# Side-chain substitutions in a minibinder against an archaeal DUF4430 domain-containing protein

Target sequence: MSERNSIWMWASAALLCTTILAGYMALNSQSKLVGLQADYDALMESVESMQGSLEDLTILIDMRVDYGEGNIVWYNSTRVPLNAKLLEATELIASVDFTLSDYGAIVNEIGEVGGDEGFFWLWYTYEEDGWQLGMAGADTWSLKEGDIVAWEYTNVFPF

Starting binder sequence: QSELEALLFMYEKFKRYVKKLEAAKARRAGSGGPDPADEEDDEMIEKPRRYFQDKFAEFLEEQQ

In silico complex, binder last:
Amino acid sequence: MSERNSIWMWASAALLCTTILAGYMALNSQSKLVGLQADYDALMESVESMQGSLEDLTILIDMRVDYGEGNIVWYNSTRVPLNAKLLEATELIASVDFTLSDYGAIVNEIGEVGGDEGFFWLWYTYEEDGWQLGMAGADTWSLKEGDIVAWEYTNVFPF
Amino acid sequence: QSELEALLFMYEKFKRYVKKLEAAKARRAGSGGPDPADEEDDEMIEKPRRYFQDKFAEFLEEQQ
Repeated sequence: MSERNSIWMWASAALLCTTILAGYMALNSQSKLVGLQADYDALMESVESMQGSLEDLTILIDMRVDYGEGNIVWYNSTRVPLNAKLLEATELIASVDFTLSDYGAIVNEIGEVGGDEGFFWLWYTYEEDGWQLGMAGADTWSLKEGDIVAWEYTNVFPF
Repeated sequence: QSELEALLFMYEKFKRYVKKLEAAKARRAGSGGPDPADEEDDEMIEKPRRYFQDKFAEFLEEQQ
């Protein structure tokens, strides 16, 4: 009688403790899940805000590349970073090989076109009175919204 | 001063262009006789050379 009652008392206590522990673990797991979900939601809002800011930090330009012999390609509505230099923008649309000089970057190749004897790359900006020759390295020219620029592979100096 | 910087950039570009043409000319001279490409190269250099000579002369006069 007493041993059997004692066994049932200890068995009941173990069941109660197990039940309390299981209840605690379930509540703790649910709390962690809610916290993780809130962290994810906050992260998603931050990502969306950064995407909107990125759109405000870029500009659209049009770029023509004349590879010579009538091979002309237009890259219109090209999105580039705000205040990007022409060299940086050109590198977004094609491979560019250049040499740094004391006075700026001299472009040797665009899109694997370059290195021919007597040929070189020139650049131009389209202004109110037509195309204007770039007189400095393309690494020094800051682009603006709506700029129209061109590259020309030629064997004729413009002077 | 931006005019001078632009002039020096274009001149550096011209010097590199001339070096390439003169290297090609030296290579052709090693294989013999006159080549029409040598005459074309000489003509392509002369107009820009005069331009830079005139511009540098103008710059030096302004420094007086």

All structures and changes in binding described here come from computation, not experiment.

## 1. p.Phe14Leu, p.Tyr17Trp and p.Met44Leu

The first candidate combines p.Phe14Leu, p.Tyr17Trp and p.Met44Leu, and is strongly disfavored by the calculation. The parent sequence, meaning the best design so far, stays unchanged. Its first helix sets Phe14 against target Phe157 and Tyr17 against target Gly118, Phe120 and Phe157, while Met44 only grazes the target. Reshaping this aromatic cluster may be costly, but the candidate has no reliable pose and no substitution is isolated.

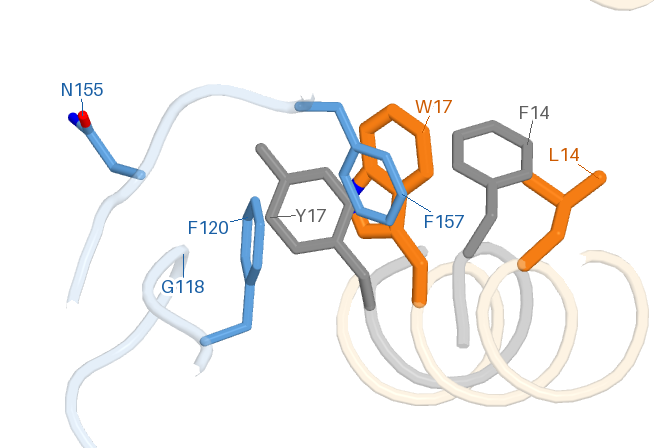
Binder p.Tyr17Trp and p.Phe14Leu are overlaid on the parent pose near target Gly118, Phe120 and Phe157, with old side chains gray, new ones orange and target residues blue. Throughout, dashed lines are the polar contacts of just the one model drawn; the text counts only contacts that most of the models share.

## 2. p.Ala6Gln, p.Glu12Lys and p.Tyr17Ser

With p.Ala6Gln, p.Glu12Lys and p.Tyr17Ser, predicted binding is much weaker. Glutamine enlarges a small side chain lying against target Met135, lysine reverses a peripheral charge, and serine removes the ring at position 17. Any of these could contribute, and the binding geometry is uncertain.

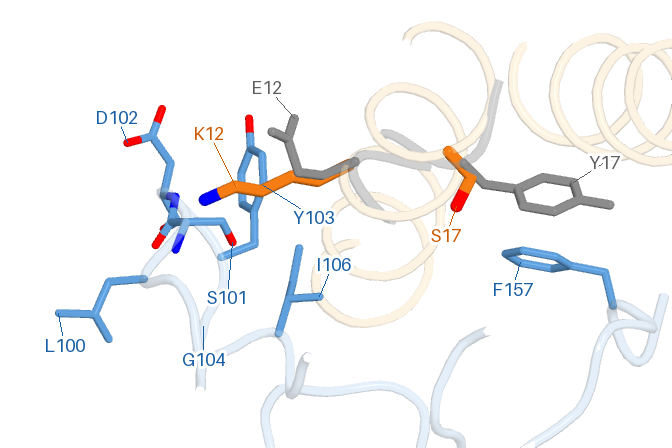
Binder p.Tyr17Ser and p.Glu12Lys are overlaid on the parent pose near target Tyr103, Ile106 and Phe157.

## 3. p.Phe52Tyr

The substitution p.Phe52Tyr comes out far behind in the prediction. In the binder's second helix, Phe52 rests against Phe159, the target's terminal residue. Tyrosine adds only a hydroxyl, which may lack room or a hydrogen-bond partner, although no dependable pose is available to show this.

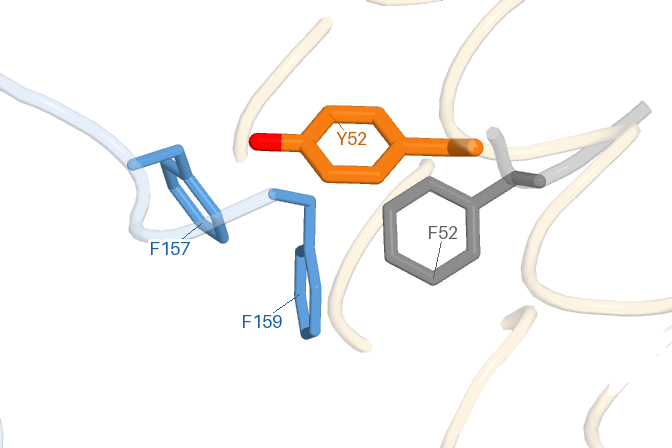
Binder p.Phe52Tyr is overlaid on the parent pose beside target Phe157 and Phe159.

## 4. p.Lys13Glu

Predicted binding is sharply reduced by p.Lys13Glu. Binder Lys13 lies against target Ile106 and hydrogen-bonds to the backbone of target Trp121. Glutamate cannot be placed with confidence; its shorter chain plausibly puts a negative charge on a surface better suited to hydrocarbon.

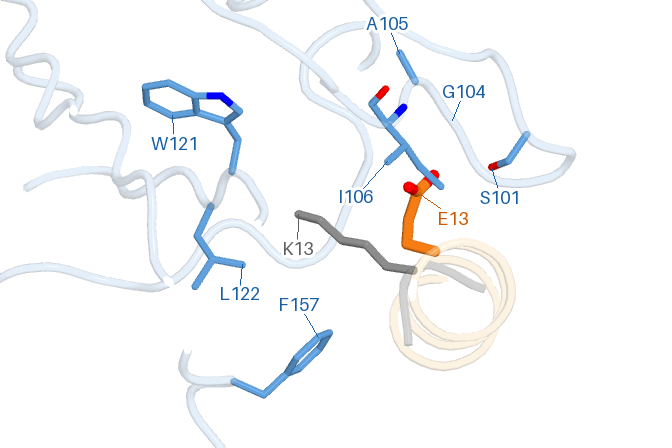
Binder p.Lys13Glu is overlaid on the parent pose near target Ile106, Trp121 and Phe157.

## 5. p.Tyr17Leu

On its own, p.Tyr17Leu is heavily disfavored by the calculation, and no trustworthy pose emerges. Leucine remains hydrophobic but lacks the flat ring that spans target Gly118, Phe120 and Phe157. Together with the tryptophan and serine candidates, this suggests that tyrosine's particular shape matters.

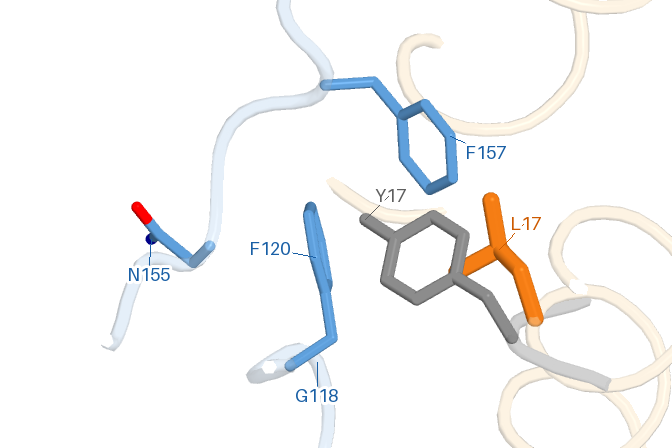
Binder p.Tyr17Leu is overlaid on the parent pose near target Gly118, Phe120 and Phe157.

## 6. p.Arg16Lys

For p.Arg16Lys, predicted binding is weaker. Binder Arg16 leans on Ile106 in a target strand. Lysine preserves the charge, so the broad, flat guanidinium group may be what suits this surface, though the candidate's placement is doubtful.

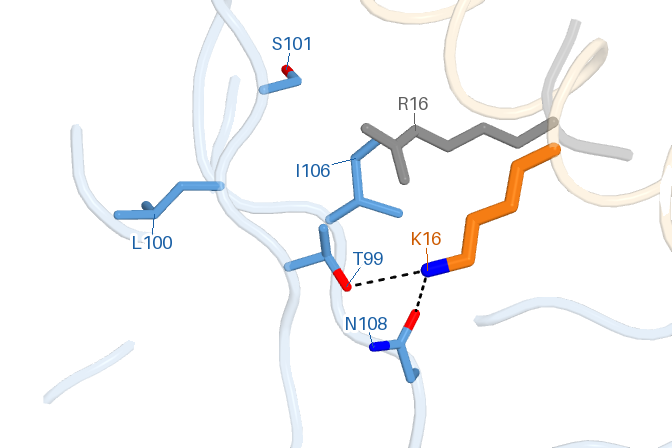
Binder p.Arg16Lys is shown near target Thr99, Ser101 and Ile106.

## 7. p.Met44Phe

The candidate carrying p.Met44Phe comes out behind in the prediction. Met44, in the binder's second helix, only brushes target Asn155 and Val156, and phenylalanine yields no credible pose. A rigid ring may fit less easily than flexible methionine, but such marginal contacts do not explain the loss.

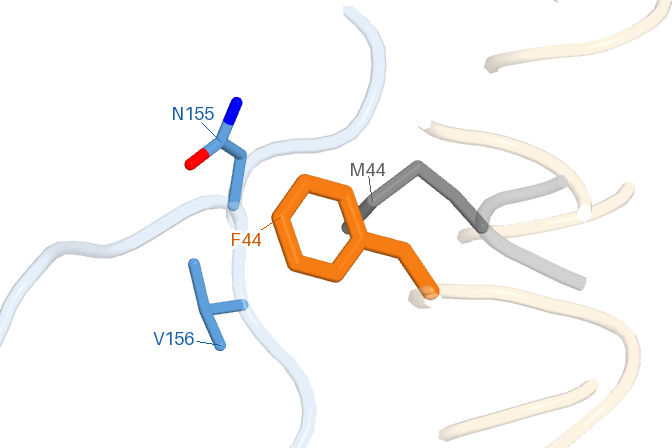
Binder p.Met44Phe is shown beside target Asn155 and Val156.

## 8. p.Ala6Val, p.Arg16Asn and p.Arg27Pro

Together, p.Ala6Val, p.Arg16Asn and p.Arg27Pro greatly reduce predicted binding. Valine adds bulk by target Met135, and asparagine shortens the reach toward target Ile106. Proline cannot reproduce the salt bridge from binder Arg27 to target Glu117 and tends to disrupt helices. The pose is unresolved, and these effects cannot be separated.

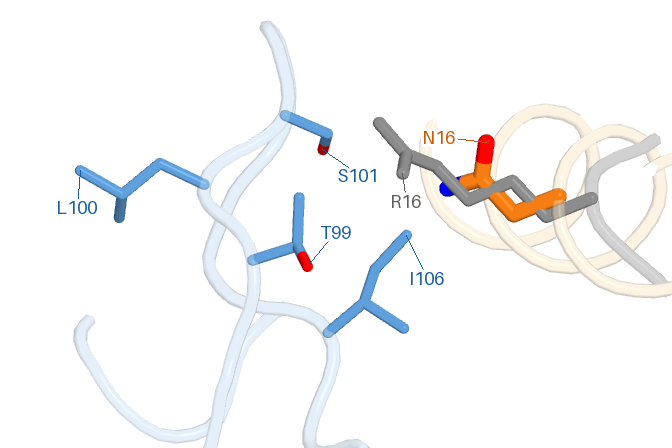
Binder p.Arg16Asn is overlaid on the parent pose near target Thr99, Ser101 and Ile106.

## 9. p.Glu12Ser, p.Lys47Ile and p.Pro48Ile

The combination of p.Glu12Ser, p.Lys47Ile and p.Pro48Ile is strongly disfavored by the calculation, with no reliable pose. Binder Glu12 makes little contact, whereas Lys47 and Pro48 meet target Phe159 and Phe157, respectively. Adjacent branched side chains might distort the second helix where it meets those rings.

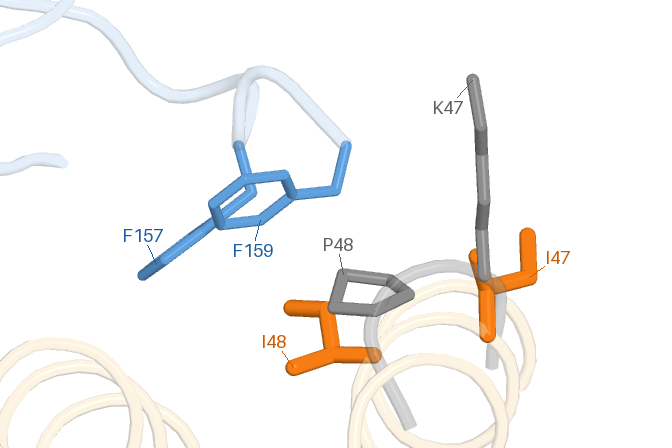
Binder p.Pro48Ile and p.Lys47Ile are overlaid on the parent pose beside target Phe157 and Phe159.

## 10. p.Phe9Val

Predicted binding is far weaker with p.Phe9Val. Binder Phe9 nestles between the target's Tyr103 to Ile106 segment and its Met135 to Gly137 loop, where glycines and alanines leave room for a ring. Valine, which gives no convincing pose, is probably too short to fill this space.

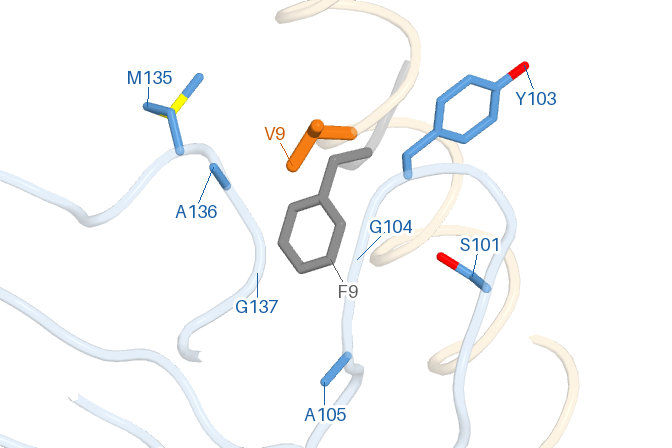
Binder p.Phe9Val is overlaid on the parent pose near target Tyr103, Gly104, Met135 and Gly137.

## 11. p.Leu8Glu, p.Phe9Trp and p.Tyr51Ile

A candidate with p.Leu8Glu, p.Phe9Trp and p.Tyr51Ile finishes far behind in the prediction. Glutamate replaces a nonpolar contact with target Tyr103, tryptophan may overfill the site of binder Phe9, and isoleucine removes a ring from beside target Phe159. The placement is uncertain, and none can be singled out.

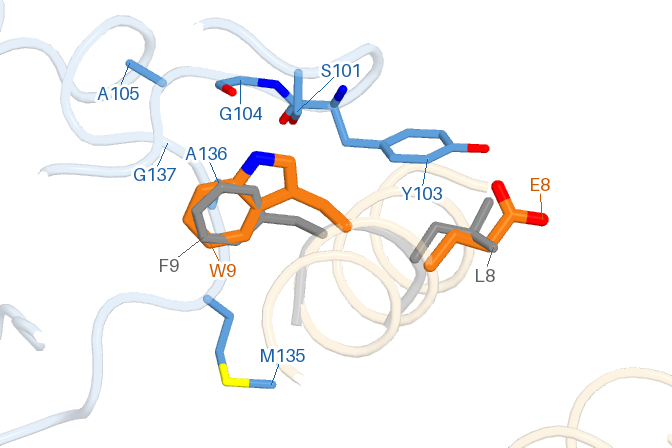
Binder p.Phe9Trp and p.Leu8Glu are overlaid on the parent pose near target Tyr103, Gly104 and Met135.

## 12. p.Met10Val, p.Arg27Asn and p.Pro48Leu

With p.Met10Val, p.Arg27Asn and p.Pro48Leu, predicted binding is greatly reduced and no firm pose is found. Valine lacks the reach of binder Met10 across target Met135, Phe157 and Phe159. Asparagine lacks the charge that pairs with target Glu117, and leucine adds bulk by Phe157. Each may contribute, and the starting design remains the parent sequence.

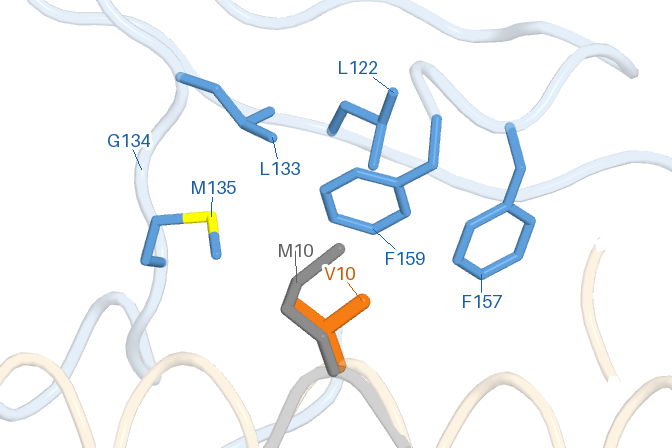
Binder p.Met10Val is overlaid on the parent pose near target Met135, Phe157 and Phe159.

## 13. p.Lys20Ser

The substitution p.Lys20Ser is strongly favored by the calculation and enters the parent sequence. Lys20, in the binder's first helix, has no persistent target contact, whereas Ser20 hydrogen-bonds to the backbone of target Gly118. Glycine leaves its backbone accessible, so a short polar side chain probably lets the helix settle against this loop.

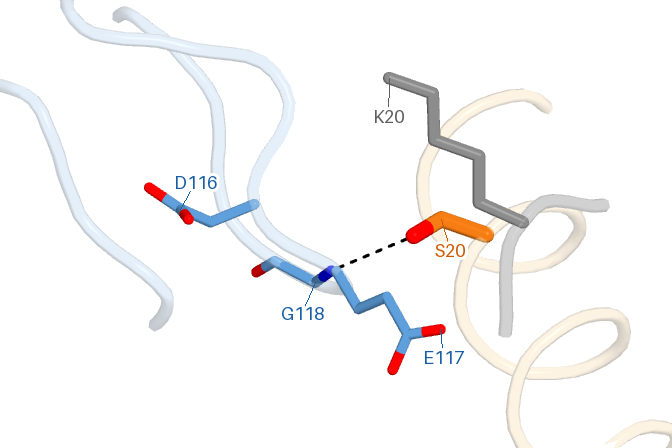
Binder p.Lys20Ser is shown beside target Asp116, Glu117 and Gly118.

## 14. p.Phe14Tyr

On this new parent, p.Phe14Tyr leaves predicted binding essentially unchanged and is not retained. Either ring lies against target Phe157. The hydroxyl appears tolerated here, unlike at binder position 52, but finds no new target partner.

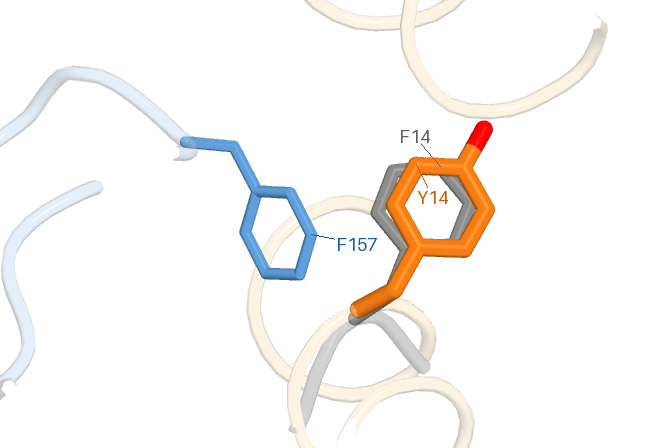
Binder p.Phe14Tyr is shown beside target Phe157.

## 15. p.Glu5His, p.Lys13Ile and p.Ala24Arg

Predicted binding is improved by p.Glu5His, p.Lys13Ile and p.Ala24Arg, and all three are carried forward. Binder His5 rests on target Tyr103, which glutamate scarcely reaches. Ile13 gives up the hydrogen bond to target Trp121 but keeps the parent's contacts with Ile106 and Phe157 and adds Phe120, suggesting that nonpolar packing can replace that bond. Arg24 retains alanine's contact with target Glu117 and adds a hydrogen bond to its backbone. The gain belongs to the set, since none is tested alone.

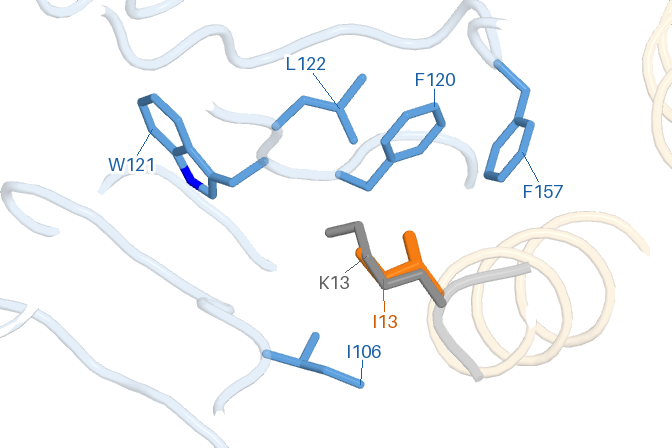
Binder p.Lys13Ile is shown among target Ile106, Phe120, Trp121 and Phe157.

## 16. p.Lys47Arg

With p.Lys47Arg, the candidate comes out about level in the prediction, and the parent sequence keeps lysine. Binder Lys47 lies against target Phe159, whereas arginine only skims it. The looser contact has little apparent cost, so either long, basic side chain seems acceptable.

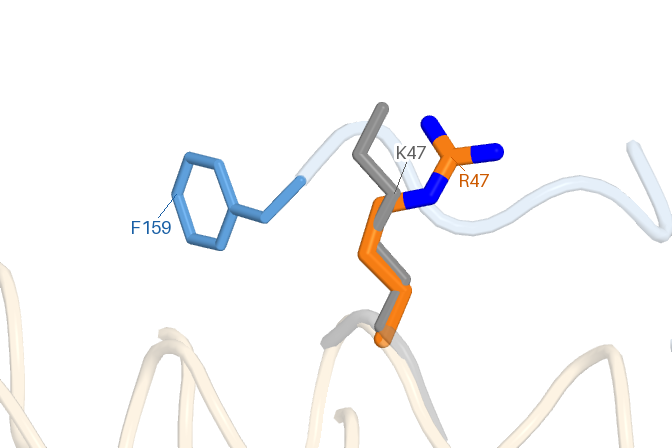
Binder p.Lys47Arg is shown beside target Phe159.

## The resulting design and the target's preferences

The best design is candidate 15, carrying p.Glu5His, p.Lys13Ile, p.Lys20Ser and p.Ala24Arg. Its modelled interface is confident, and its predicted binding is much stronger than that of the starting design.

Final binder sequence: QSELHALLFMYEIFKRYVKSLEARKARRAGSGGPDPADEEDDEMIEKPRRYFQDKFAEFLEEQQ

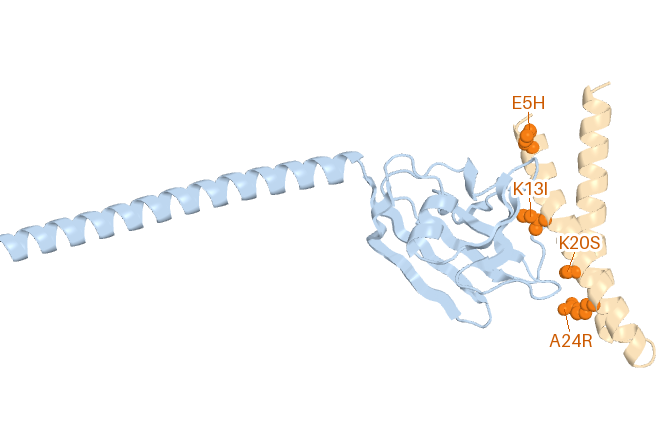
The final complex shows the target in pale blue and the binder in pale orange, with side chains that differ from the start as orange spheres.

The predictions favor a hydrophobic, largely aromatic interface. Binder Phe9 fills the space between target Tyr103 to Ile106 and Met135 to Gly137, while Tyr17 spans target Gly118, Phe120 and Phe157. Binder Met10, Ile13, Phe14, Pro48, Tyr51 and Phe52 complete the packing around target Phe157 and Phe159. Position 14 accepts either phenylalanine or tyrosine. At the margins, arginine is preferred to lysine at binder position 16, and methionine to phenylalanine at 44.

The target's Glu117 and Gly118 loop favors polar partners. A small hydrogen-bonding serine at binder position 20 gives the clearest predicted gain, and arginines at 24 and 27 engage Glu117. Support for His5, Ile13 and Arg24 is joint rather than individual.

The calculations argue against smaller aliphatic replacements for binder Phe9 or Tyr17, glutamate at 13 and a hydroxyl on the ring at 52. These cautions all derive from the starting background and from uncertain poses, so their structural explanations remain inferences.